# What makes a binder suit TrbC: a residue-by-residue workshop

The target is TrbC, a type-F conjugative transfer system pilin assembly protein from Glaesserella parasuis.

Target sequence: MSSSVYAKEFKATEPLNLSENEMAYFVSFSIPEQQIVTLIKAAERRNIPIYLNGLVKNDMGATAKAILYLAQKYDIKGVLVDPVRFQHYGINAVPALVKKCGDKFDLVVGNVDIDYALELIRTEGDCK

Starting binder: MSEYVVIIEREDPEELLEELEEAERYLRENYDPEDYDLAIRFPGKGSEARLVVRFSDPEAAEAFERYLRRR

The two are predicted to dock like this:
Amino acid sequence: MSSSVYAKEFKATEPLNLSENEMAYFVSFSIPEQQIVTLIKAAERRNIPIYLNGLVKNDMGATAKAILYLAQKYDIKGVLVDPVRFQHYGINAVPALVKKCGDKFDLVVGNVDIDYALELIRTEGDCK
Amino acid sequence: MSEYVVIIEREDPEELLEELEEAERYLRENYDPEDYDLAIRFPGKGSEARLVVRFSDPEAAEAFERYLRRR
């Protein structure tokens, strides 16, 4: 059984993931269960990390239990709960796709195909 | 601005839920909600579950790490 505890210093703009270019797909429990699972699976197929908005900031336990339920029922590969990333990118509506490049990022809001959102970023965004 | 993080990893997501409950209790007793942030990663099968506690104050992160090591 593996476990570890360690501390690490991060710069304000550095994600927990040290990837130079970050993509992130944001969803929340406000989306009906069947739809949220479909969206999560679409992002998983493209290896885009999924960030799920919690129910309440201080009720992370309820959020974690809900995620565990979804993971077991639908064989979800992984999701993250990180309210700070929602705040950082100014996510006010979901679903939303972010593509970050250095100090800049592009944001596409709405239930659109992820490939279409990426093409919008390529043709009209800063993070082509 | 720097963030100081303490990371807790567990193979079993149920064990991480127990760690979360204990961590929240400690954090609520010692800090105000605006002094820290929590993040969780629930990976699929074969990866470790991860709880991340972020502080802007390095002394708070160090104190929390010491607490986790001594309990």

Every structure and every binding outcome described here is computed, not measured in a laboratory.

## 1. V5->D and E9->F

Should V5->D together with E9->F be considered a gain-of-binding variant of the parent, which at this point is the starting binder?

Result: No, it is predicted to lose binding. The parent stays as it is.

Both positions lie on the binder's strand 1. In the parent, V5 rests against the target's K8 and F10 and forms a backbone hydrogen bond with K8, while E9 hydrogen-bonds to the target's S4 and Y6. The variant's modelled complex is too uncertain to show what replaces these contacts. One likely factor is that D5 puts a charge where an oily side chain met F10, but the two replacements are not separated.

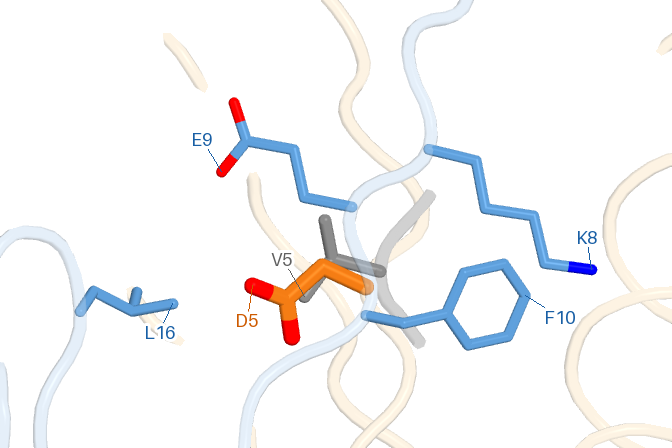
V5->D near the target's K8, E9, F10 and L16, with the old side chain in gray, the new one in orange and the target's residues in blue. Each close-up shows one of several predicted models, with close polar atoms joined by dashes; the text goes by what most predictions agree on, which may be fewer bonds.

## 2. E3->D, E11->D and F42->E

Evaluate how E3->D, E11->D and F42->E, made together, affect this binder compared with the parent.

Result: The variant probably underperforms the parent by a wide margin, so none of the three is kept.

E3, in the loop at the start of the binder, shares a backbone hydrogen bond with the target's F10. E11, in another loop, only grazes the target's S2. F42, on strand 2, sits against the target's A64 and I67, and its backbone bonds to V79. The model gives no reliable new contacts. The first two replacements keep the negative charge, whereas F42->E places a charge among oily residues, which may be the costliest change. This variant alone cannot prove it.

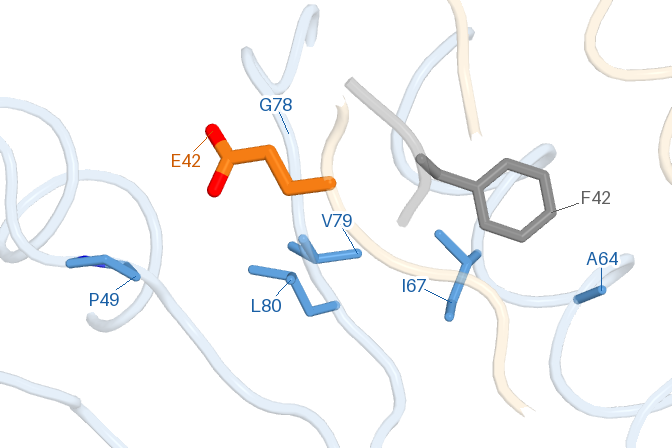
F42->E laid onto the earlier design's pose, with the target's P49, A64, I67, G78, V79 and L80.

## 3. D37->H

Quick question: does D37->H make the binder hold the target better?

Result: No, predicted binding stays about the same, and the parent keeps D37.

Position 37 is on strand 2, where D37 lies against the target's V84. H37 keeps that contact. Two contacts elsewhere disappear, E15 with the target's M1 and L38 with its M60, apparently at little cost. The likeliest reading is that V84, an oily neighbor, offers no charge partner to either side chain, so the exchange matters little.

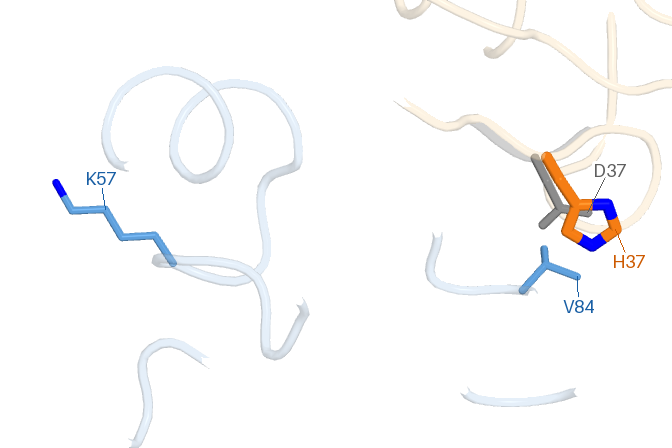
D37->H with the target's K57 and V84.

## 4. E3->Y and R41->E

Does the variant with E3->Y and R41->E enhance binding to the target?

Result: Yes, it is predicted to enhance binding, and both replacements carry forward into a new parent.

E3 is in the opening loop, where its backbone bonds to the target's F10. That bond is gone in the variant, and Y3 instead lightly touches the target's P15 and L16. On strand 2, R41 lies along the target's L80, and E41 does the same. The aromatic ring of Y3 may suit P15 and L16 better than a charged side chain does. Since the two changes arrive together, neither can claim the gain.

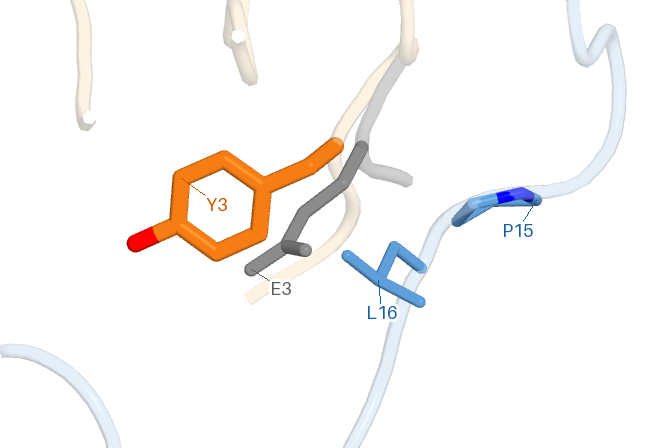
E3->Y near the target's P15 and L16, with the old binder laid onto the new pose.

## 5. E62->D, E65->V and R71->K

Should E62->D, E65->V and R71->K together be considered a gain-of-binding variant?

Result: No, binding is predicted to be neutral, and the parent from variant 4 remains.

E62 and E65 are on helix 2 and R71 is at the tail of the chain. None of them has a lasting contact with the target in the parent. D62 and K71 keep their predecessors' charges and still have none, while V65 just brushes the target's V5 and A7. Mild changes at residues with so little contact would be expected to have little effect.

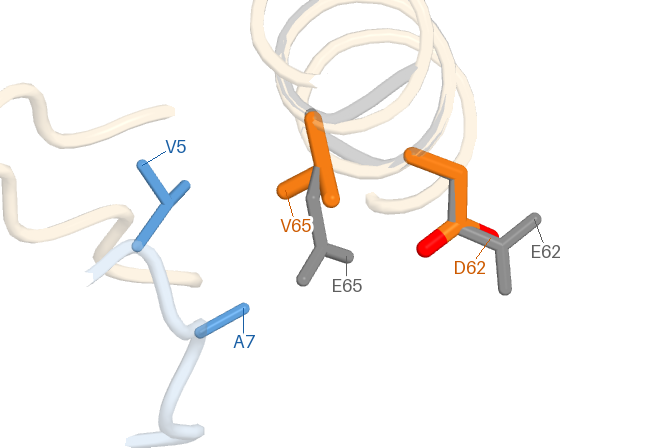
E65->V and E62->D near the target's V5 and A7, with the old binder laid onto the new pose.

## 6. D12->S, E41->I and F42->A

Evaluate how D12->S, E41->I and F42->A, taken together, affect the binder compared with the parent.

Result: The variant probably falls far short of the parent, which is unchanged.

D12 is in a loop away from the target. E41 and F42 are neighbors on strand 2: E41 lies along the target's L80, and F42 fills a space lined by A64, I67 and L68 while its backbone bonds to V79. The new complex is not modelled reliably enough to compare contacts. Alanine is much smaller than phenylalanine, so lost filling at position 42 is a plausible cause, though the other two changes may contribute.

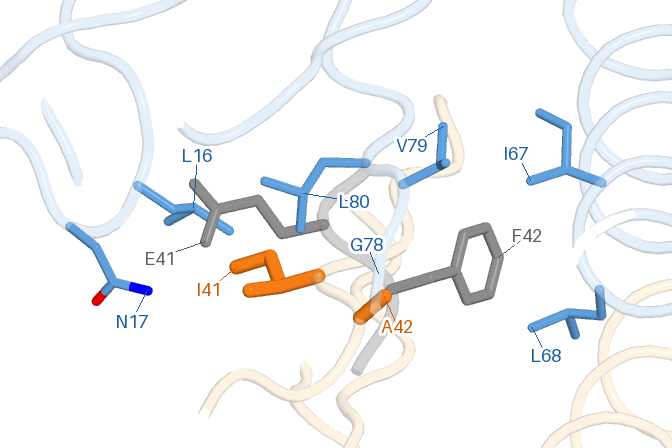
F42->A and E41->I with the target's L16, N17, I67, L68, G78, V79 and L80.

## 7. I7->T, D37->H and A61->Q

Quick question: do I7->T, D37->H and A61->Q together make the binder hold the target better?

Result: Yes, predicted binding goes up, and all three replacements join the parent.

I7, on strand 1, has no lasting contact with the target, and neither does T7. D37, on strand 2, touches the target's V84, and H37 still does. A61, on helix 2, makes no contact, while the longer Q61 reaches the target's A12 lightly. D37->H alone was neutral in an earlier parent, which hints that the gain comes from the other two or from the combination. The contacts are too slight to settle it.

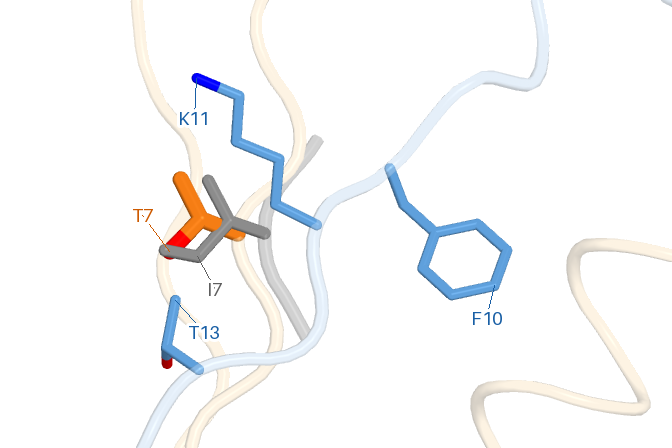
I7->T with the target's F10, K11 and T13.

## 8. P13->F, R54->Y and E65->L

Does the variant with P13->F, R54->Y and E65->L enhance binding to the target?

Result: No, it is predicted to reduce binding strongly, and the parent stands.

P13, at the start of helix 1, touches the target's L68. F13 spreads over A64, I67 and L68. R54, on strand 3, forms a salt bridge with the target's D82, although the like-charged R85 is also close. Y54 meets L16 and V84 instead. E65, on helix 2, gives up its contact with F10 for a faint one between L65 and A7. The whole binder also settles differently. Losing the positive charge opposite D82 is a reasonable suspect, but three changes are mixed here.

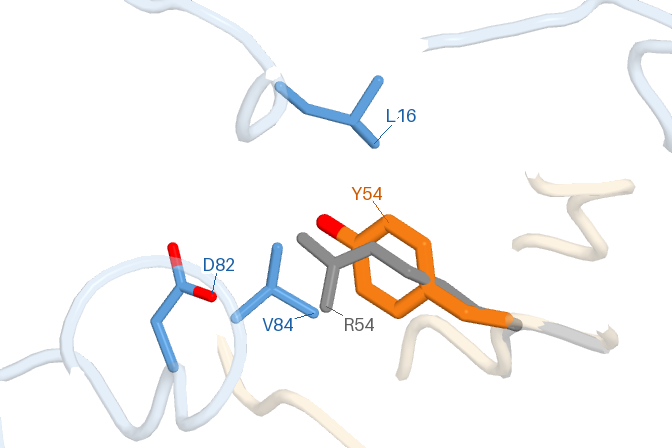
R54->Y with the target's L16, D82 and V84, with the old binder laid onto the new pose.

## 9. Y3->D, V5->Y and P33->V

Should Y3->D, V5->Y and P33->V together be considered a gain-of-binding variant?

Result: No, it is predicted to lose binding, so Y3, V5 and P33 stay.

Y3, in the opening loop, rests on the target's L16, and D3 has no lasting contact. V5, on strand 1, lightly touches K11 and A12, while Y5 moves onto L16. P33 is away from the target before and after. The binder shifts as a whole. A charged D3 is probably a poor substitute for an aromatic ring beside oily L16, even with Y5 now there, but the effects remain entangled.

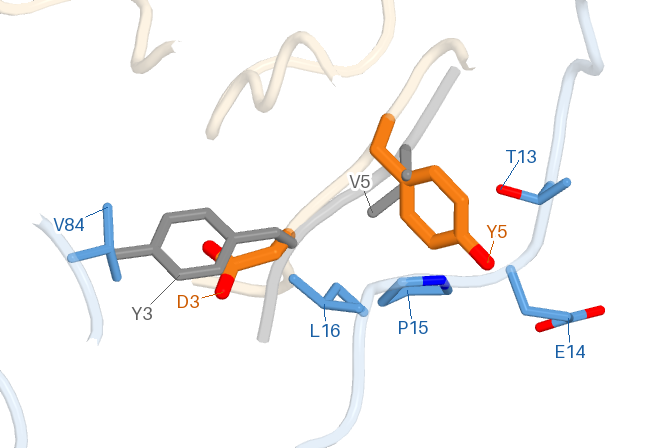
V5->Y and Y3->D with the target's T13, E14, P15, L16 and V84.

## 10. F42->Q and G44->F

Evaluate how F42->Q with G44->F affects the binder compared with the parent.

Result: The variant probably underperforms badly, and the parent does not change.

On strand 2, F42 rests against the target's A64 and I67, with a backbone hydrogen bond to V79. Just beyond, in a loop, G44 makes a backbone hydrogen bond with K77. The variant's complex is too poorly defined to say which contacts survive. Glutamine's polar end is expected to fit poorly among oily residues, and a bulky F44 may add its own trouble. The pair cannot be split.

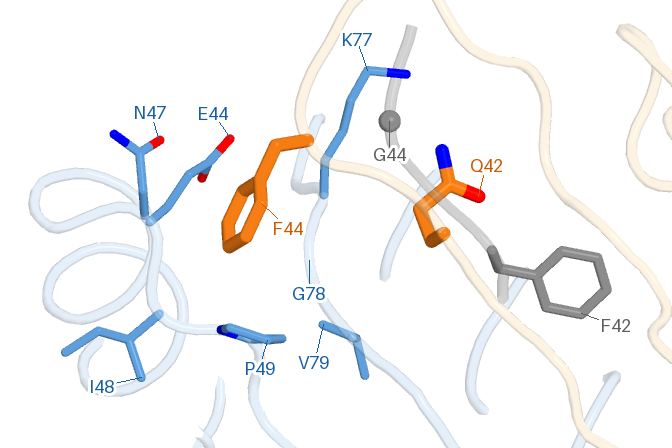
F42->Q and G44->F with the target's E44, N47, I48, P49, K77, G78 and V79.

## 11. F42->Y

Quick question: does F42->Y alone make the binder hold the target better?

Result: No, it is predicted to bind worse, and F42 remains.

This single replacement on strand 2 isolates position 42. F42 sits on the target's A64 and I67. Y42 leaves both and rests on A71. The backbone bond to V79 persists, and the backbones of Y42 and P43 each gain a bond with G78. Those extra bonds evidently do not compensate in the prediction. Tyrosine is phenylalanine plus a polar hydroxyl, which probably sits less comfortably in this oily patch.

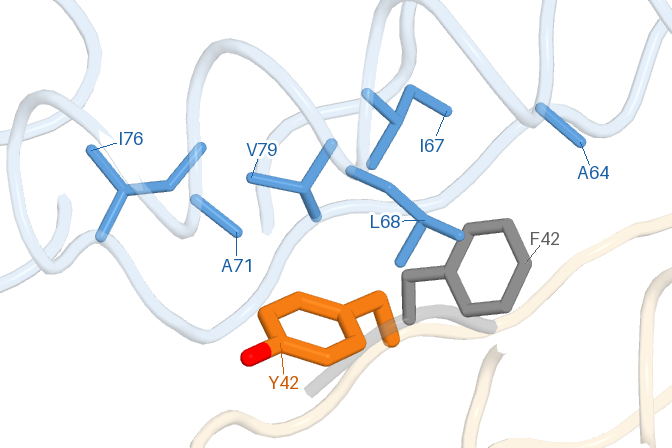
F42->Y with the target's A64, I67, L68, A71, I76 and V79.

## 12. E19->S, L38->F and E65->F

Does the variant with E19->S, L38->F and E65->F enhance binding to the target?

Result: No, it is predicted to reduce binding, and the parent is retained.

E19, on helix 1, is clear of the target, and so is S19. L38, on strand 2, lightly touches M60, V81 and P83, while F38 settles on N58 and M60. On helix 2, E65 touches F10, whereas F65 moves to V5, Y6 and A7. The side chain of E24 gains hydrogen bonds to the target's backbone at M60 and G61, but I40 loses M60. With gains and losses side by side, the contacts do not clearly explain the drop.

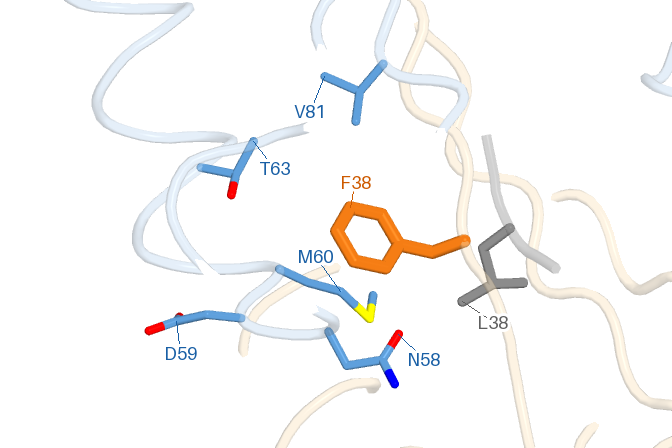
L38->F with the target's N58, D59, M60, T63 and V81.

## 13. F42->M

Should F42->M be considered a gain-of-binding variant?

Result: Yes, it is predicted to gain binding, and M42 enters the new parent.

Again only position 42 on strand 2 changes. F42 touches the target's A64 and I67. M42 touches both and adds L68, keeping the backbone bond to V79. The binder's position shifts, and G44 gains a backbone hydrogen bond with I76. Methionine is oily like phenylalanine but flexible, which may help it fit against these three residues.

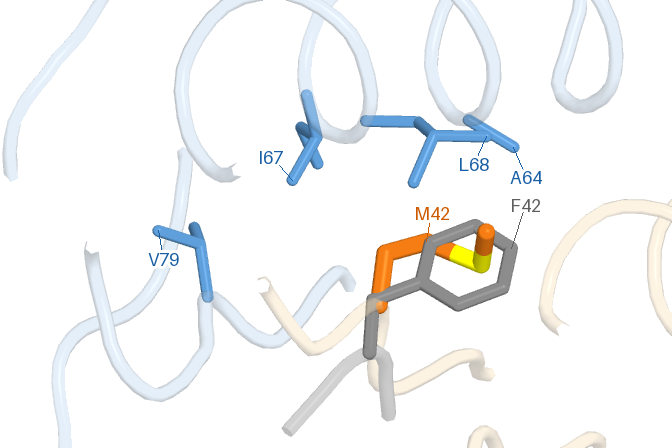
F42->M with the target's A64, I67, L68 and V79.

## 14. R28->K

Evaluate how R28->K affects the binder compared with the parent.

Result: The variant probably underperforms the parent, so R28 stays.

R28 is on helix 1 and has no lasting contact with the target, nor does K28. Both carry a positive charge. The binder nevertheless shifts in the model, and G44 loses its backbone bond with the target's I76. That loss accompanies the decline, but nothing in the contacts shows how position 28 would cause it. This result is best left unexplained.

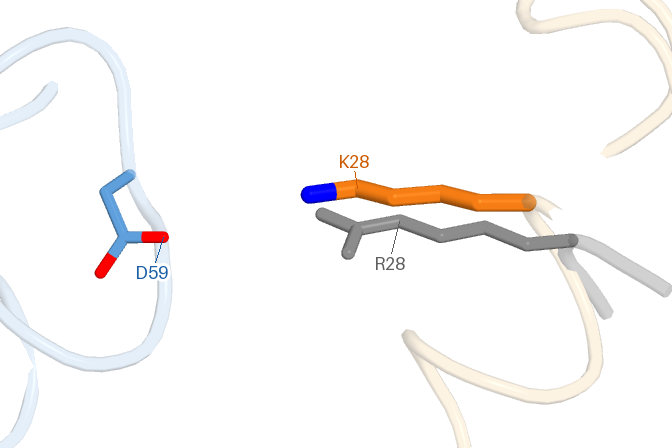
R28->K with the target's D59.

## 15. P13->L and E41->W

Quick question: do P13->L and E41->W together make the binder hold the target better?

Result: No, it is predicted to bind far worse, and the parent holds.

P13, at the start of helix 1, touches the target's L68, while L13 touches A64 instead. E41, on strand 2, lies on L80, and W41 sprawls over K77, G78, V79 and L80. M42 also gains M60. Against that, L17 loses K65 and I40 loses A64 as the binder moves. The large W41 may gain its own contacts at its neighbors' expense, but the joint change leaves this uncertain. More contact at one residue need not mean a better predicted interface.

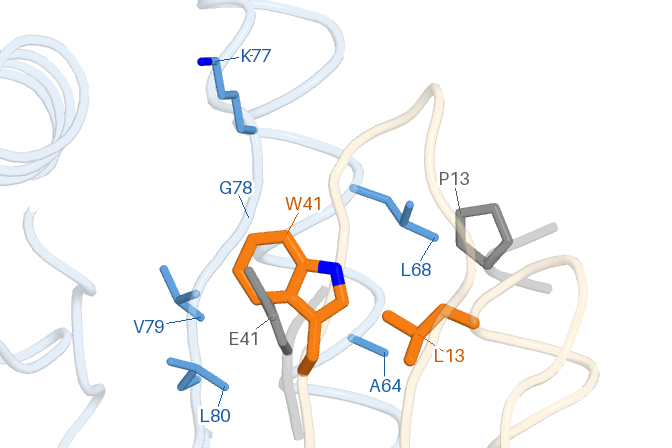
E41->W and P13->L with the target's A64, L68, K77, G78, V79 and L80.

## 16. Y3->V and M42->Y

Does the variant with Y3->V and M42->Y enhance binding to the target?

Result: No, a large reduction in binding is predicted, and neither replacement is kept.

In the opening loop, Y3 rests on the target's L16. V3 turns to P15 and gains a backbone bond with F10. On strand 2, M42 touches A64, I67 and L68, while Y42 keeps I67 but swaps the others for A71. Several backbone bonds appear near the binder's start, yet G44 loses its bond with I76 and I40 loses V81. The polar hydroxyl of Y42 may again be a poor match for the oily patch, with the share due to V3 unknown.

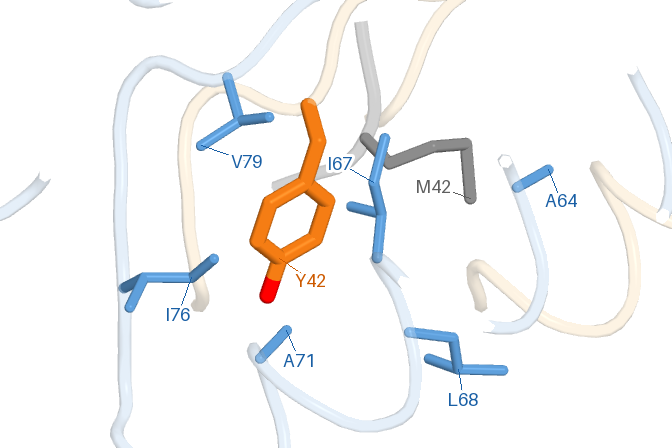
M42->Y with the target's A64, I67, L68, A71, I76 and V79.

## 17. R54->Y

Should R54->Y on its own be considered a gain-of-binding variant?

Result: No, it is predicted to lose much of its binding, and R54 stays in the parent.

R54, on strand 3, touches the target's L16 and forms a salt bridge with D82, despite like-charged R85 nearby. Y54 keeps L16, adds V84 and makes a hydrogen bond to D82. The salt bridge is gone, however. The likely lesson is that a positive charge facing D82 is worth more here than an aromatic ring with a hydrogen bond.

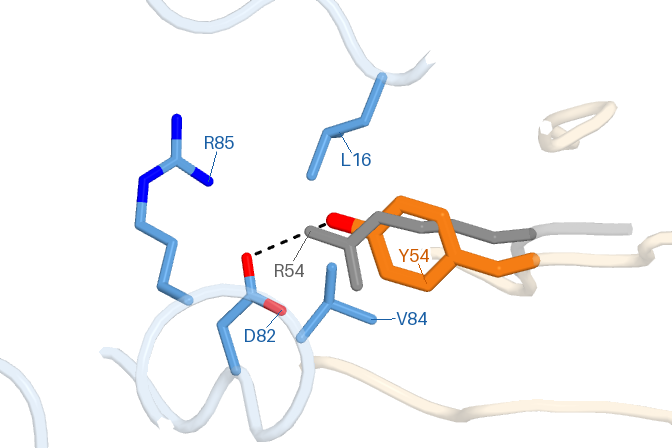
R54->Y with the target's L16, D82, V84 and R85.

## 18. R10->Y and E19->Y

Evaluate how R10->Y with E19->Y affects the binder compared with the parent.

Result: The variant probably underperforms, and the parent is unchanged.

R10, on strand 1, and E19, on helix 1, have no lasting contact with the target, and neither tyrosine acquires one. Other residues respond as the binder shifts: E14 reaches L68, L20 reaches G61, and the side chain of E24 bonds to the backbone of M60. G44 loses its backbone bond with I76. The gains outnumber that loss, so the contacts do not account for the decline.

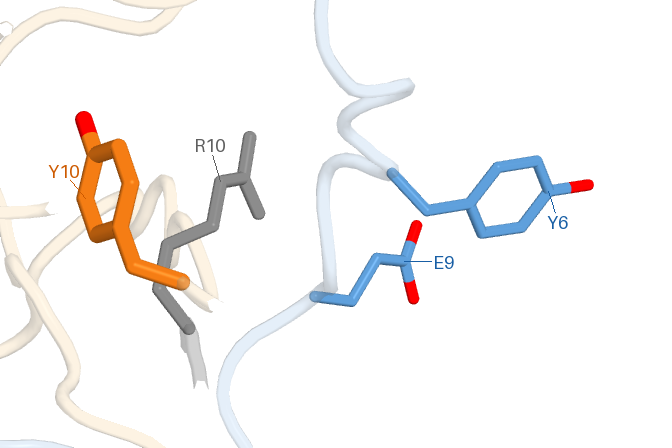
R10->Y with the target's Y6 and E9.

## 19. S2->N, P13->F and M42->Y

Quick question: do S2->N, P13->F and M42->Y together make the binder hold the target better?

Result: No, predicted binding stays about the same, and the parent is kept.

S2, in the opening loop, grazes the target's P15 and N17, while N2 rests on T13 and E14. P13, on helix 1, touches L68, and F13 covers A64, I67 and L68. M42, on strand 2, touches those same three residues, whereas Y42 keeps only I67 and adds A71. G44 loses its backbone bonds with I76 and K77. The broad, oily F13 may make up for what Y42 gives up, though no variant tests that separately.

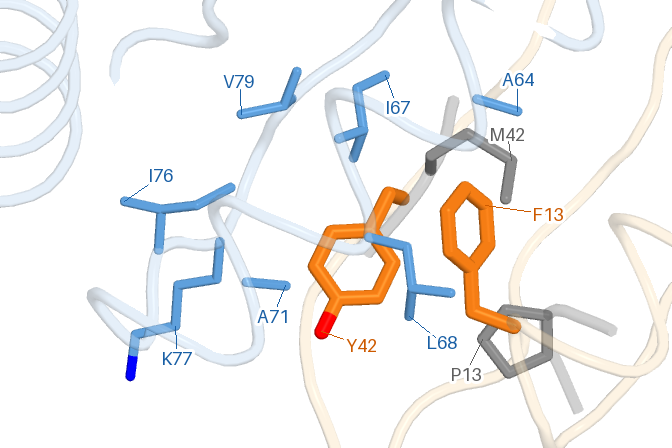
M42->Y and P13->F with the target's A64, I67, L68, A71, I76, K77 and V79.

## The best design and what this target asks for

The best design is the parent that emerged from variant 13. It differs from the starting binder by E3->Y, I7->T, D37->H, R41->E, F42->M and A61->Q, and is predicted to bind far better.

Final binder: MSYYVVTIEREDPEELLEELEEAERYLRENYDPEDYHLAIEMPGKGSEARLVVRFSDPEAQEAFERYLRRR

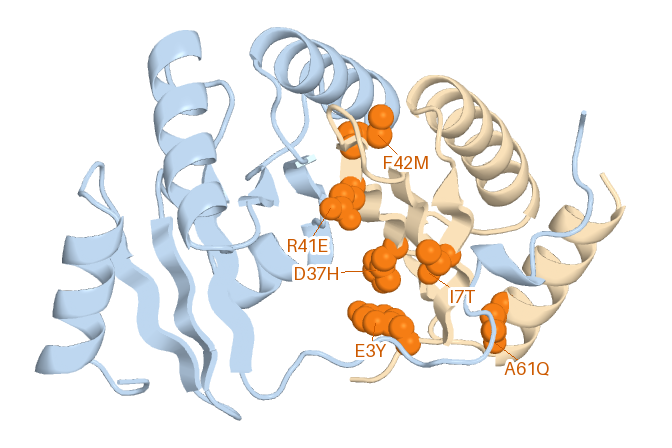
The whole final complex, with the target in pale blue, the binder in pale orange and the side chains that differ from the start as orange spheres.

The predictions favor an oily, flexible side chain at position 42, against the target's A64, I67 and L68. Methionine ranks above phenylalanine, and phenylalanine above tyrosine, in single replacements. Charged, polar or very small side chains there appear only in variants that fall far behind, always with other changes. Tyrosine is neutral once, alongside N2 and F13, so its cost may depend on its surroundings.

Position 54 favors arginine, whose positive charge faces the target's D82. Tyrosine there is predicted to be much worse, alone and in combination.

In the opening loop, tyrosine at position 3 is favored beside L16, though it was never tested alone. Around these positions, L17, L20 and I40 supply oily contacts with the target's A64, M60 and V81, while the backbones of I40, M42 and G44 bond along the stretch from I76 to V81. These were largely untested directly, but they are sensible features to preserve.

Elsewhere, caution is better than a rule. Position 37 tolerates aspartate or histidine. At position 41, glutamate sits in the best design, while isoleucine and tryptophan occur only in much weaker combinations. Position 13 gives mixed results with phenylalanine. Replacements at 10, 19 and 28 accompany losses despite having no direct contact, so distance from the target does not make a residue safe to change. Above all, the predictions advise against judging a replacement by the number of new contacts: matching charge to charge and oil to oil is the better guide.